The target is a putative pterin-4-alpha-carbinolamine dehydratase from Microbacteriaceae.

Target sequence: MTRPQTLSPAETSDELRGSAFRHASGALSGSFRTPDFATGARLVALVAEIAEAMNHHPDVTLGWGSVTFALTSHDAGGVTARDLELARRISAAAKELGIEPESSSGG

Starting minibinder: HHQLRLNAAGLRAFAKAVNEALRFAEDEDEDDDEAEDSFKRRMSRIFEDYARNGGELRFKRPD

The two are predicted to dock like this:
Amino acid sequence: MTRPQTLSPAETSDELRGSAFRHASGALSGSFRTPDFATGARLVALVAEIAEAMNHHPDVTLGWGSVTFALTSHDAGGVTARDLELARRISAAAKELGIEPESSSGG
Amino acid sequence: HHQLRLNAAGLRAFAKAVNEALRFAEDEDEDDDEAEDSFKRRMSRIFEDYARNGGELRFKRPD
Repeated sequence: MTRPQTLSPAETSDELRGSAFRHASGALSGSFRTPDFATGARLVALVAEIAEAMNHHPDVTLGWGSVTFALTSHDAGGVTARDLELARRISAAAKELGIEPESSSGG
Repeated sequence: HHQLRLNAAGLRAFAKAVNEALRFAEDEDEDDDEAEDSFKRRMSRIFEDYARNGGELRFKRPD
């Protein structure tokens, strides 16, 4: 198996400290609090642009009060450096829209 | 309440619908409050259609 290497939770912990994302079960998961469905939809549209630019797409769960992103590299079977980069860009997009994470890792 | 679950293909389709809804609201002679309400109603219809289709996103217009 010489595909892109996956990173363990220990290997991602410094990068994820203080962020909305946690590394568990082979994926990065981050949840953001939103006042309504429309605000979450706006964030999702921005993230779609990021995903297209990176050619790397999250799984998204969008509800009325939150949006959750699950990031993993299916071809590698786990979290890779591209998932960390996507998490970073998603967090920046949420901040630009004034959307706060539901919780932060570390702190 | 139900949640909208999107993989890569669903994300692309949903983003297109969101951007179209935003553009539609901006193109009409509506004040900011009415445009926001129109956008929210369109997004709610998309969510309801998704829930009705057993978790598959459809881009049929209402009616």

Nothing here was measured experimentally: all structures and binding effects are computational predictions.

The first round put glutamine in place of the binder's Asn7 and isoleucine in place of Phe47, and predicted binding was reduced. On the second helix, Ile47 still lay against the target's Phe37 and Trp64, while loop position 7 stayed at the fringe of the interface. Elsewhere, the binder's Leu6 and Ala8 lost their packing against the target's Val60 and His57, suggesting a shifted fit. The starting sequence remained the working design.

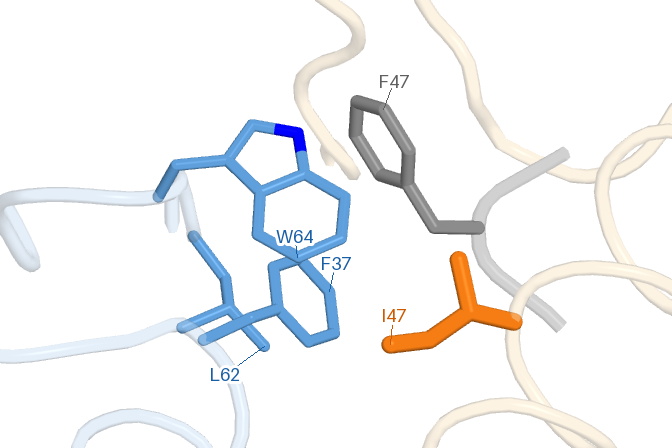
Isoleucine in place of Phe47 near the target's Phe37, Leu62 and Trp64, with the old side chain gray, the new one orange and target residues blue. Dashes in these pictures mark polar contacts in a single prediction; the discussion ignores those that don't recur across predictions.

Round two tried methionine in place of Leu4 and leucine in place of Phe14, leaving predicted binding essentially unchanged. From the first helix, Phe14 had reached the target's Phe37, Ala41, Val44 and Leu62, but the smaller leucine reached only Val44. Met4, on the first strand, added a contact with the target's Phe37, which may have compensated. Neither mutation was kept.

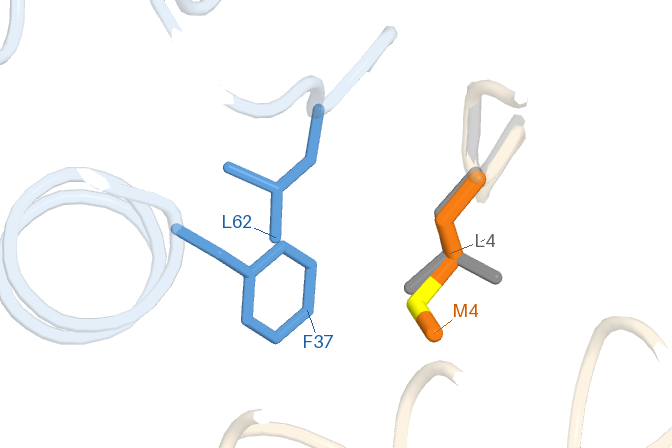
Methionine in place of Leu4, with the target's Phe37 and Leu62.

Tyrosine in place of Arg12 and aspartate in place of Glu36 came next, and the pair was predicted to impair binding. The original residues, one on each helix, had formed salt bridges with the target's Glu52 and Arg42, respectively. Uncharged tyrosine only grazed Glu52, and the shorter aspartate found no lasting partner. Losing the bridges probably explained the result, and the pair was dropped.

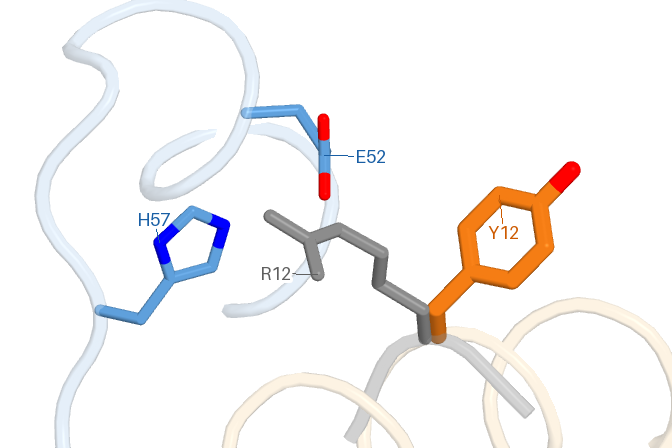
Tyrosine in place of Arg12, with the target's Glu52 and His57.

With leucine in place of Arg5, tyrosine in place of Phe39 and glutamine in place of Met43, predicted affinity decreased sharply in round four. The variant could not be placed reliably on the target and was discarded. Arg5 had been marginal, whereas on the second helix Phe39 had rested against the target's Ala38 and Arg42, and Met43 against its Phe37 and Ala41. Adding polar groups to this largely hydrophobic patch may have been costly.

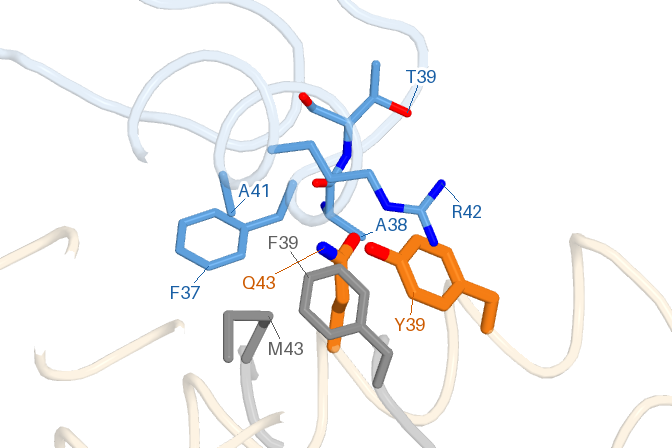
Glutamine in place of Met43 and tyrosine in place of Phe39, overlaid on the earlier design's pose near the target's Phe37, Ala38, Ala41 and Arg42.

Round five introduced tyrosine in place of both His1 and Lys40, which was computed to be highly unfavorable. His1, at the binder's tip, had leaned on the target's Trp64, and Lys40, on the second helix, had formed a salt bridge with the target's Asp36. Tyrosine cannot supply that charge, but with no dependable model of the new complex, the cause stayed uncertain. The working design did not change.

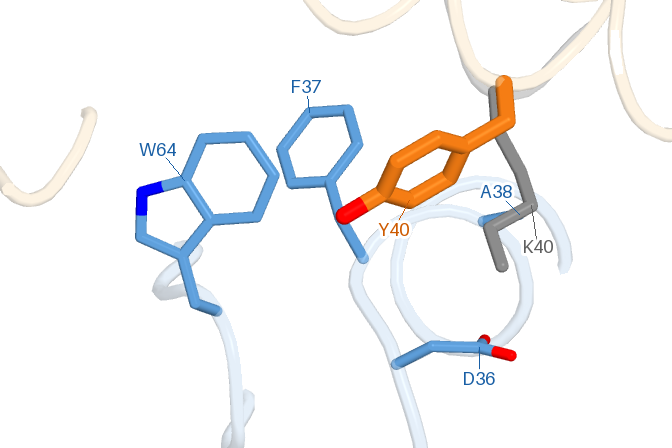
Tyrosine in place of Lys40, with the target's Asp36, Phe37, Ala38 and Trp64.

Proline in place of His2 and methionine in place of Leu4 were together predicted to improve binding in round six. Met4 preserved the backbone hydrogen bond to the target's Leu62, though not the packing against it, and Pro2 only brushed the target's Gly63 and Trp64. These contacts did not explain the gain, although proline may have helped by stiffening the opening loop. Both mutations entered the working design.

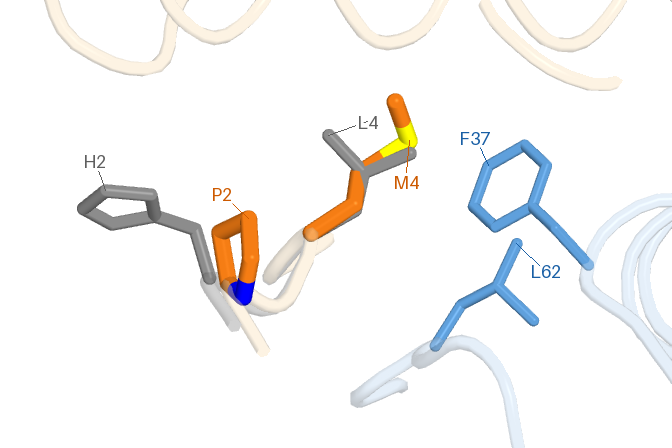
Methionine in place of Leu4 and proline in place of His2, with the target's Phe37 and Leu62.

Round seven altered the first helix with isoleucine in place of both Phe14 and Ala15, and lysine in place of Val18. Predicted affinity decreased. Ile15 settled against the target's Ala48, Glu49 and Glu52, and Lys18 traded valine's packing on the target's Ala41 and Ala45 for a salt bridge with Glu49. However, Ile14 held none of the aromatic ring's contacts, and the second helix lost interactions with the target's Asp36, Phe37 and Ala38. The losses apparently outweighed the additions, and the set was left behind.

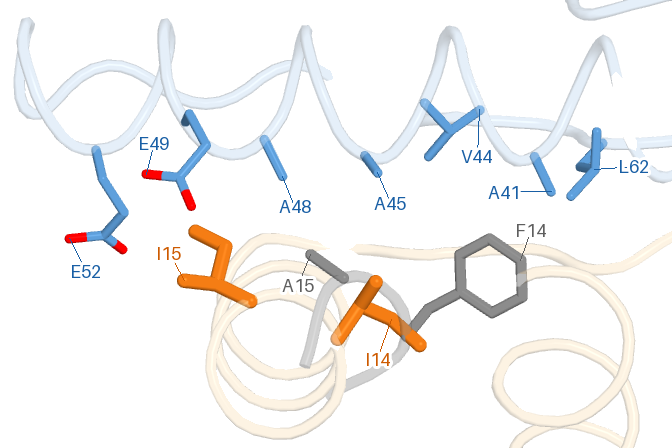
Isoleucine in place of Ala15 and Phe14, with target residues including Ala41, Val44, Ala48, Glu49 and Glu52.

Serine in place of His1 and aspartate in place of Asn7 followed, a combination computed to be favorable. Ser1 gave up the contact with the target's Trp64, so that contact appeared dispensable. Asp7, like the asparagine before it, merely skimmed the target's Asp59. The contacts offered no clear reason for the improvement, and both mutations were carried forward.

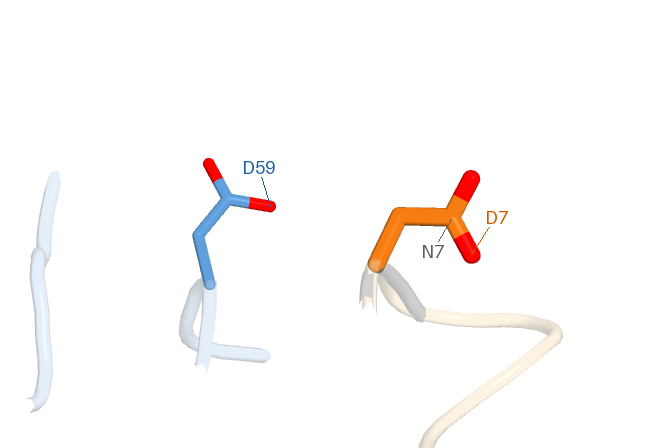
Aspartate in place of Asn7, with the target's Asp59.

In round nine, glutamate in place of Phe14 and isoleucine in place of Val18 were predicted to diminish binding greatly. No trustworthy bound arrangement emerged, and neither was retained. Isoleucine was a modest enlargement of a side chain facing the target's Ala41 and Ala45. Glutamate seemed the likelier culprit, since it would bury a charge among the target's Phe37, Val44 and Leu62.

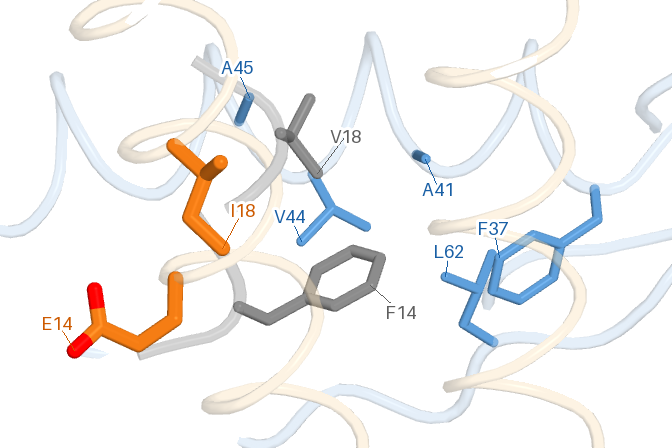
Glutamate in place of Phe14 and isoleucine in place of Val18, overlaid on the earlier design's pose near the target's Phe37, Ala41, Val44, Ala45 and Leu62.

Round ten combined valine in place of Gln3, arginine in place of Asn19 and lysine in place of Ser38, and predicted binding was improved. Val3 sat against the target's Thr61 as glutamine had, and its preference for an extended backbone may have suited the spot just before the strand. On the helices, Arg19 lightly touched the target's Glu49, where asparagine had grazed its Ala45, and position 38 still made no stable contact. All three joined the working design, with their separate contributions unresolved.

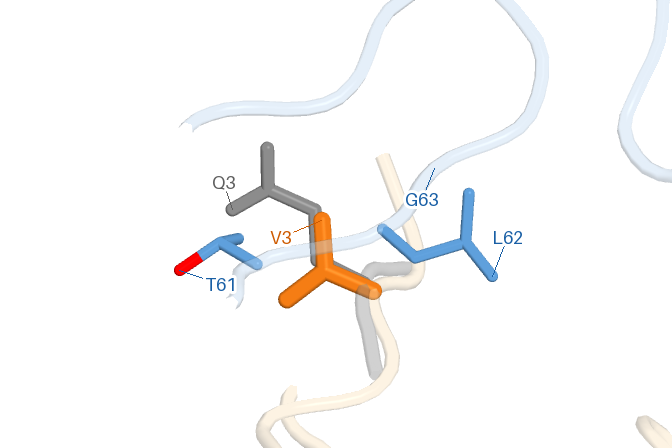
Valine in place of Gln3, with the target's Thr61, Leu62 and Gly63.

Threonine in place of Arg5 and valine in place of Phe24 made little difference to predicted affinity in round eleven. On the strand, either side chain at position 5 only brushed the target's Val60 and Thr61. Position 24, in the first helix, had no persistent contact before or after. The result fitted their peripheral locations, and the pair was not adopted.

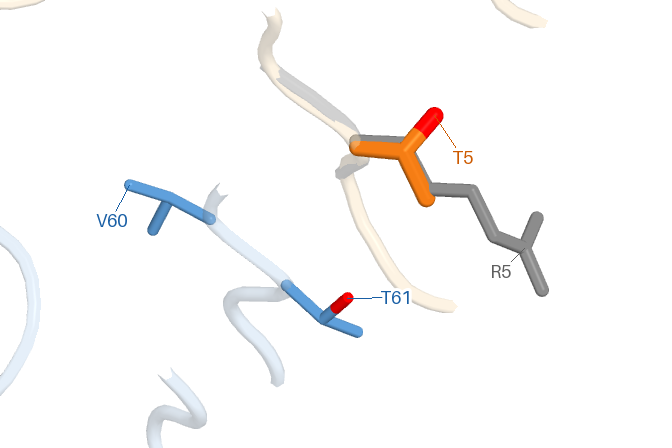
Threonine in place of Arg5, with the target's Val60 and Thr61.

Round twelve brought valine in place of Pro2, leucine in place of Arg12 and aspartate in place of Glu36, which were predicted to impair binding. Position 2 had no lasting contact either way, and this time Asp36 maintained the salt bridge to the target's Arg42. Leu12 still lay against the target's Glu52, but could reproduce neither arginine's salt bridge there nor its hydrogen bond to the target's His57. As in round three, this pointed to a role for Arg12, although both rounds also shortened Glu36. The mutations were set aside.

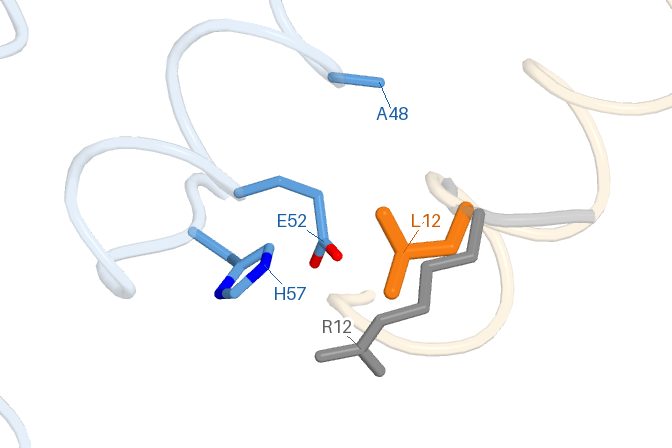
Leucine in place of Arg12, with the target's Ala48, Glu52 and His57.

Next, leucine in place of Ala17 and glutamine in place of Asp63 were predicted to boost binding. Neither position, one in the first helix and one at the binder's tail, engaged the target before or after. Elsewhere, the binder's Phe47 and Glu48 gained packing against the target's Gly63 and Trp64, respectively, while its Ala15 lost packing against the target's Ala45. The benefit may have been indirect, perhaps through the seating of the helices. Both mutations were kept.

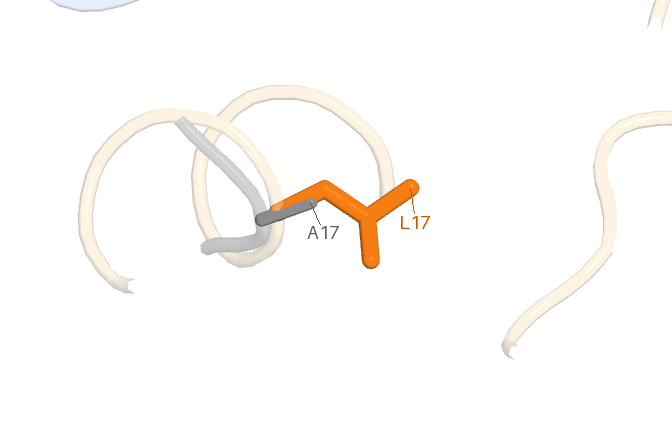
Leucine in place of Ala17, with no target residue near enough to be drawn.

Round fourteen paired lysine in place of Asp7 with tyrosine in place of Phe14, and predicted binding was greatly reduced. Lys7 formed a salt bridge with the target's Asp59, as did the binder's Arg19 with the target's Glu49. Yet Tyr14 and Met4 both lost contact with the target's Phe37, Leu6 came away from its Val60, and Arg12 lost the hydrogen bond to its His57. Tyrosine's hydroxyl may have fitted poorly in the hydrophobic patch, though the lysine could also have shifted the binder. Neither was carried forward.

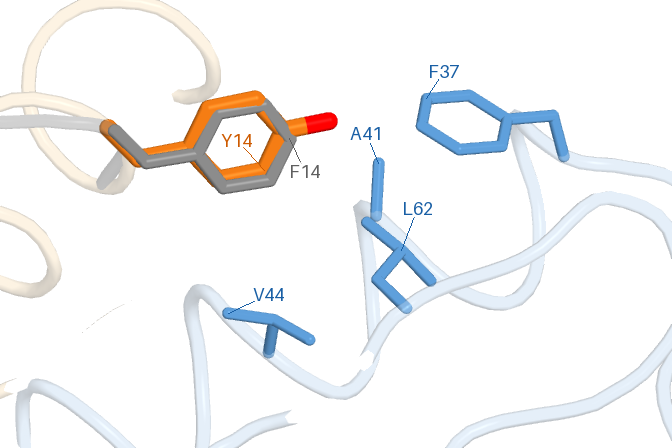
Tyrosine in place of Phe14, with the target's Phe37, Ala41, Val44 and Leu62.

With threonine in place of Arg5 and glutamate in place of Leu22, predicted binding was about the same in round fifteen. Thr5 again stayed marginal. On the first helix, Glu22 turned a glancing contact with the target's Arg42 into a salt bridge, and the binder's Arg19 paired with the target's Glu49. Such charge pairs may have gained little over their interactions with water. The working design stayed as it was.

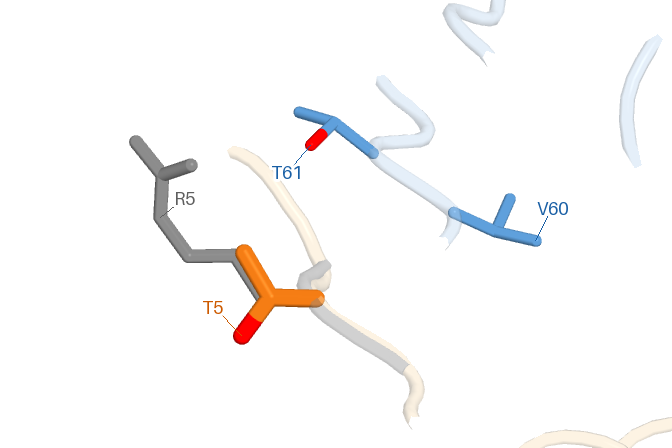
Threonine in place of Arg5, beside the target's Val60 and Thr61.

Round sixteen tested glutamate in place of Asp7, methionine in place of Phe14 and leucine in place of Phe39, a set computed to be strongly unfavorable. Position 7 remained at the fringe. Of the ring's former partners on the target, Met14 retained only Val44, while Leu39 held the target's Ala38 but lost its Arg42. Other contacts with the target's His57, Val60 and Trp64 also disappeared. Removing an aromatic ring from each helix probably left the interface underfilled, and the set was rejected.

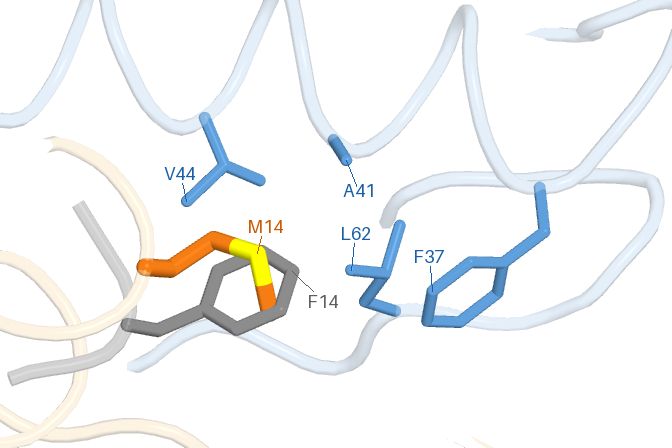
Methionine in place of Phe14, with the target's Phe37, Ala41, Val44 and Leu62.

The best design overall came from round thirteen, with predicted binding far better than at the start. It carried Ser1, Pro2, Val3, Met4, Asp7, Leu17, Arg19, Lys38 and Gln63.

Final sequence: SPVMRLDAAGLRAFAKLVREALRFAEDEDEDDDEAEDKFKRRMSRIFEDYARNGGELRFKRPQ

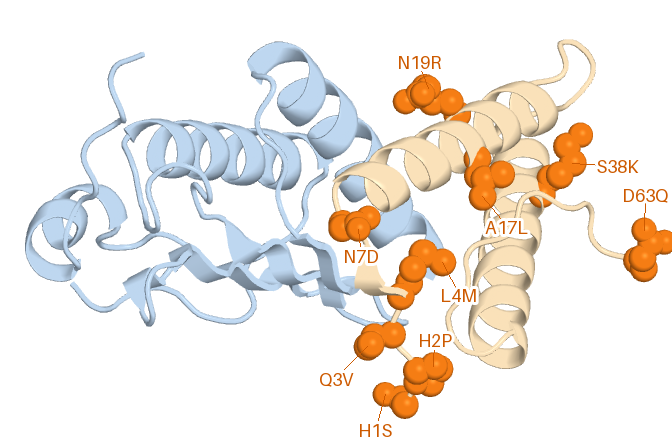
The whole final complex, with the target pale blue, the binder pale orange and side chains that differ from the start as orange spheres.

The predictions favored a binder with a hydrophobic center. Phe14 covered the target's Phe37, Ala41, Val44 and Leu62, flanked by the binder's Leu11 and Val18, while Phe39, Met43 and Phe47 supplied large nonpolar side chains around the target's Phe37, Ala38 and Trp64. Alongside, the backbones of Met4 and Leu6 hydrogen-bonded to the target's strand at Leu62 and Val60. At the rim, the favored designs retained complementary charges: Arg12 for the target's Glu52, Glu36 for its Arg42 and Lys40 for its Asp36.

The predicted gains came from mutations around the opening loop and strand and at positions with little or no target contact. Because mutations always came in groups, what to avoid is an inference: polar groups at binder positions 14, 39 and 43, loss of the rim charges, and new salt bridges gained at the expense of central packing. The predictions especially favored keeping phenylalanine at position 14, where only leucine was tolerated, in a variant whose new Met4 also reached the target's Phe37.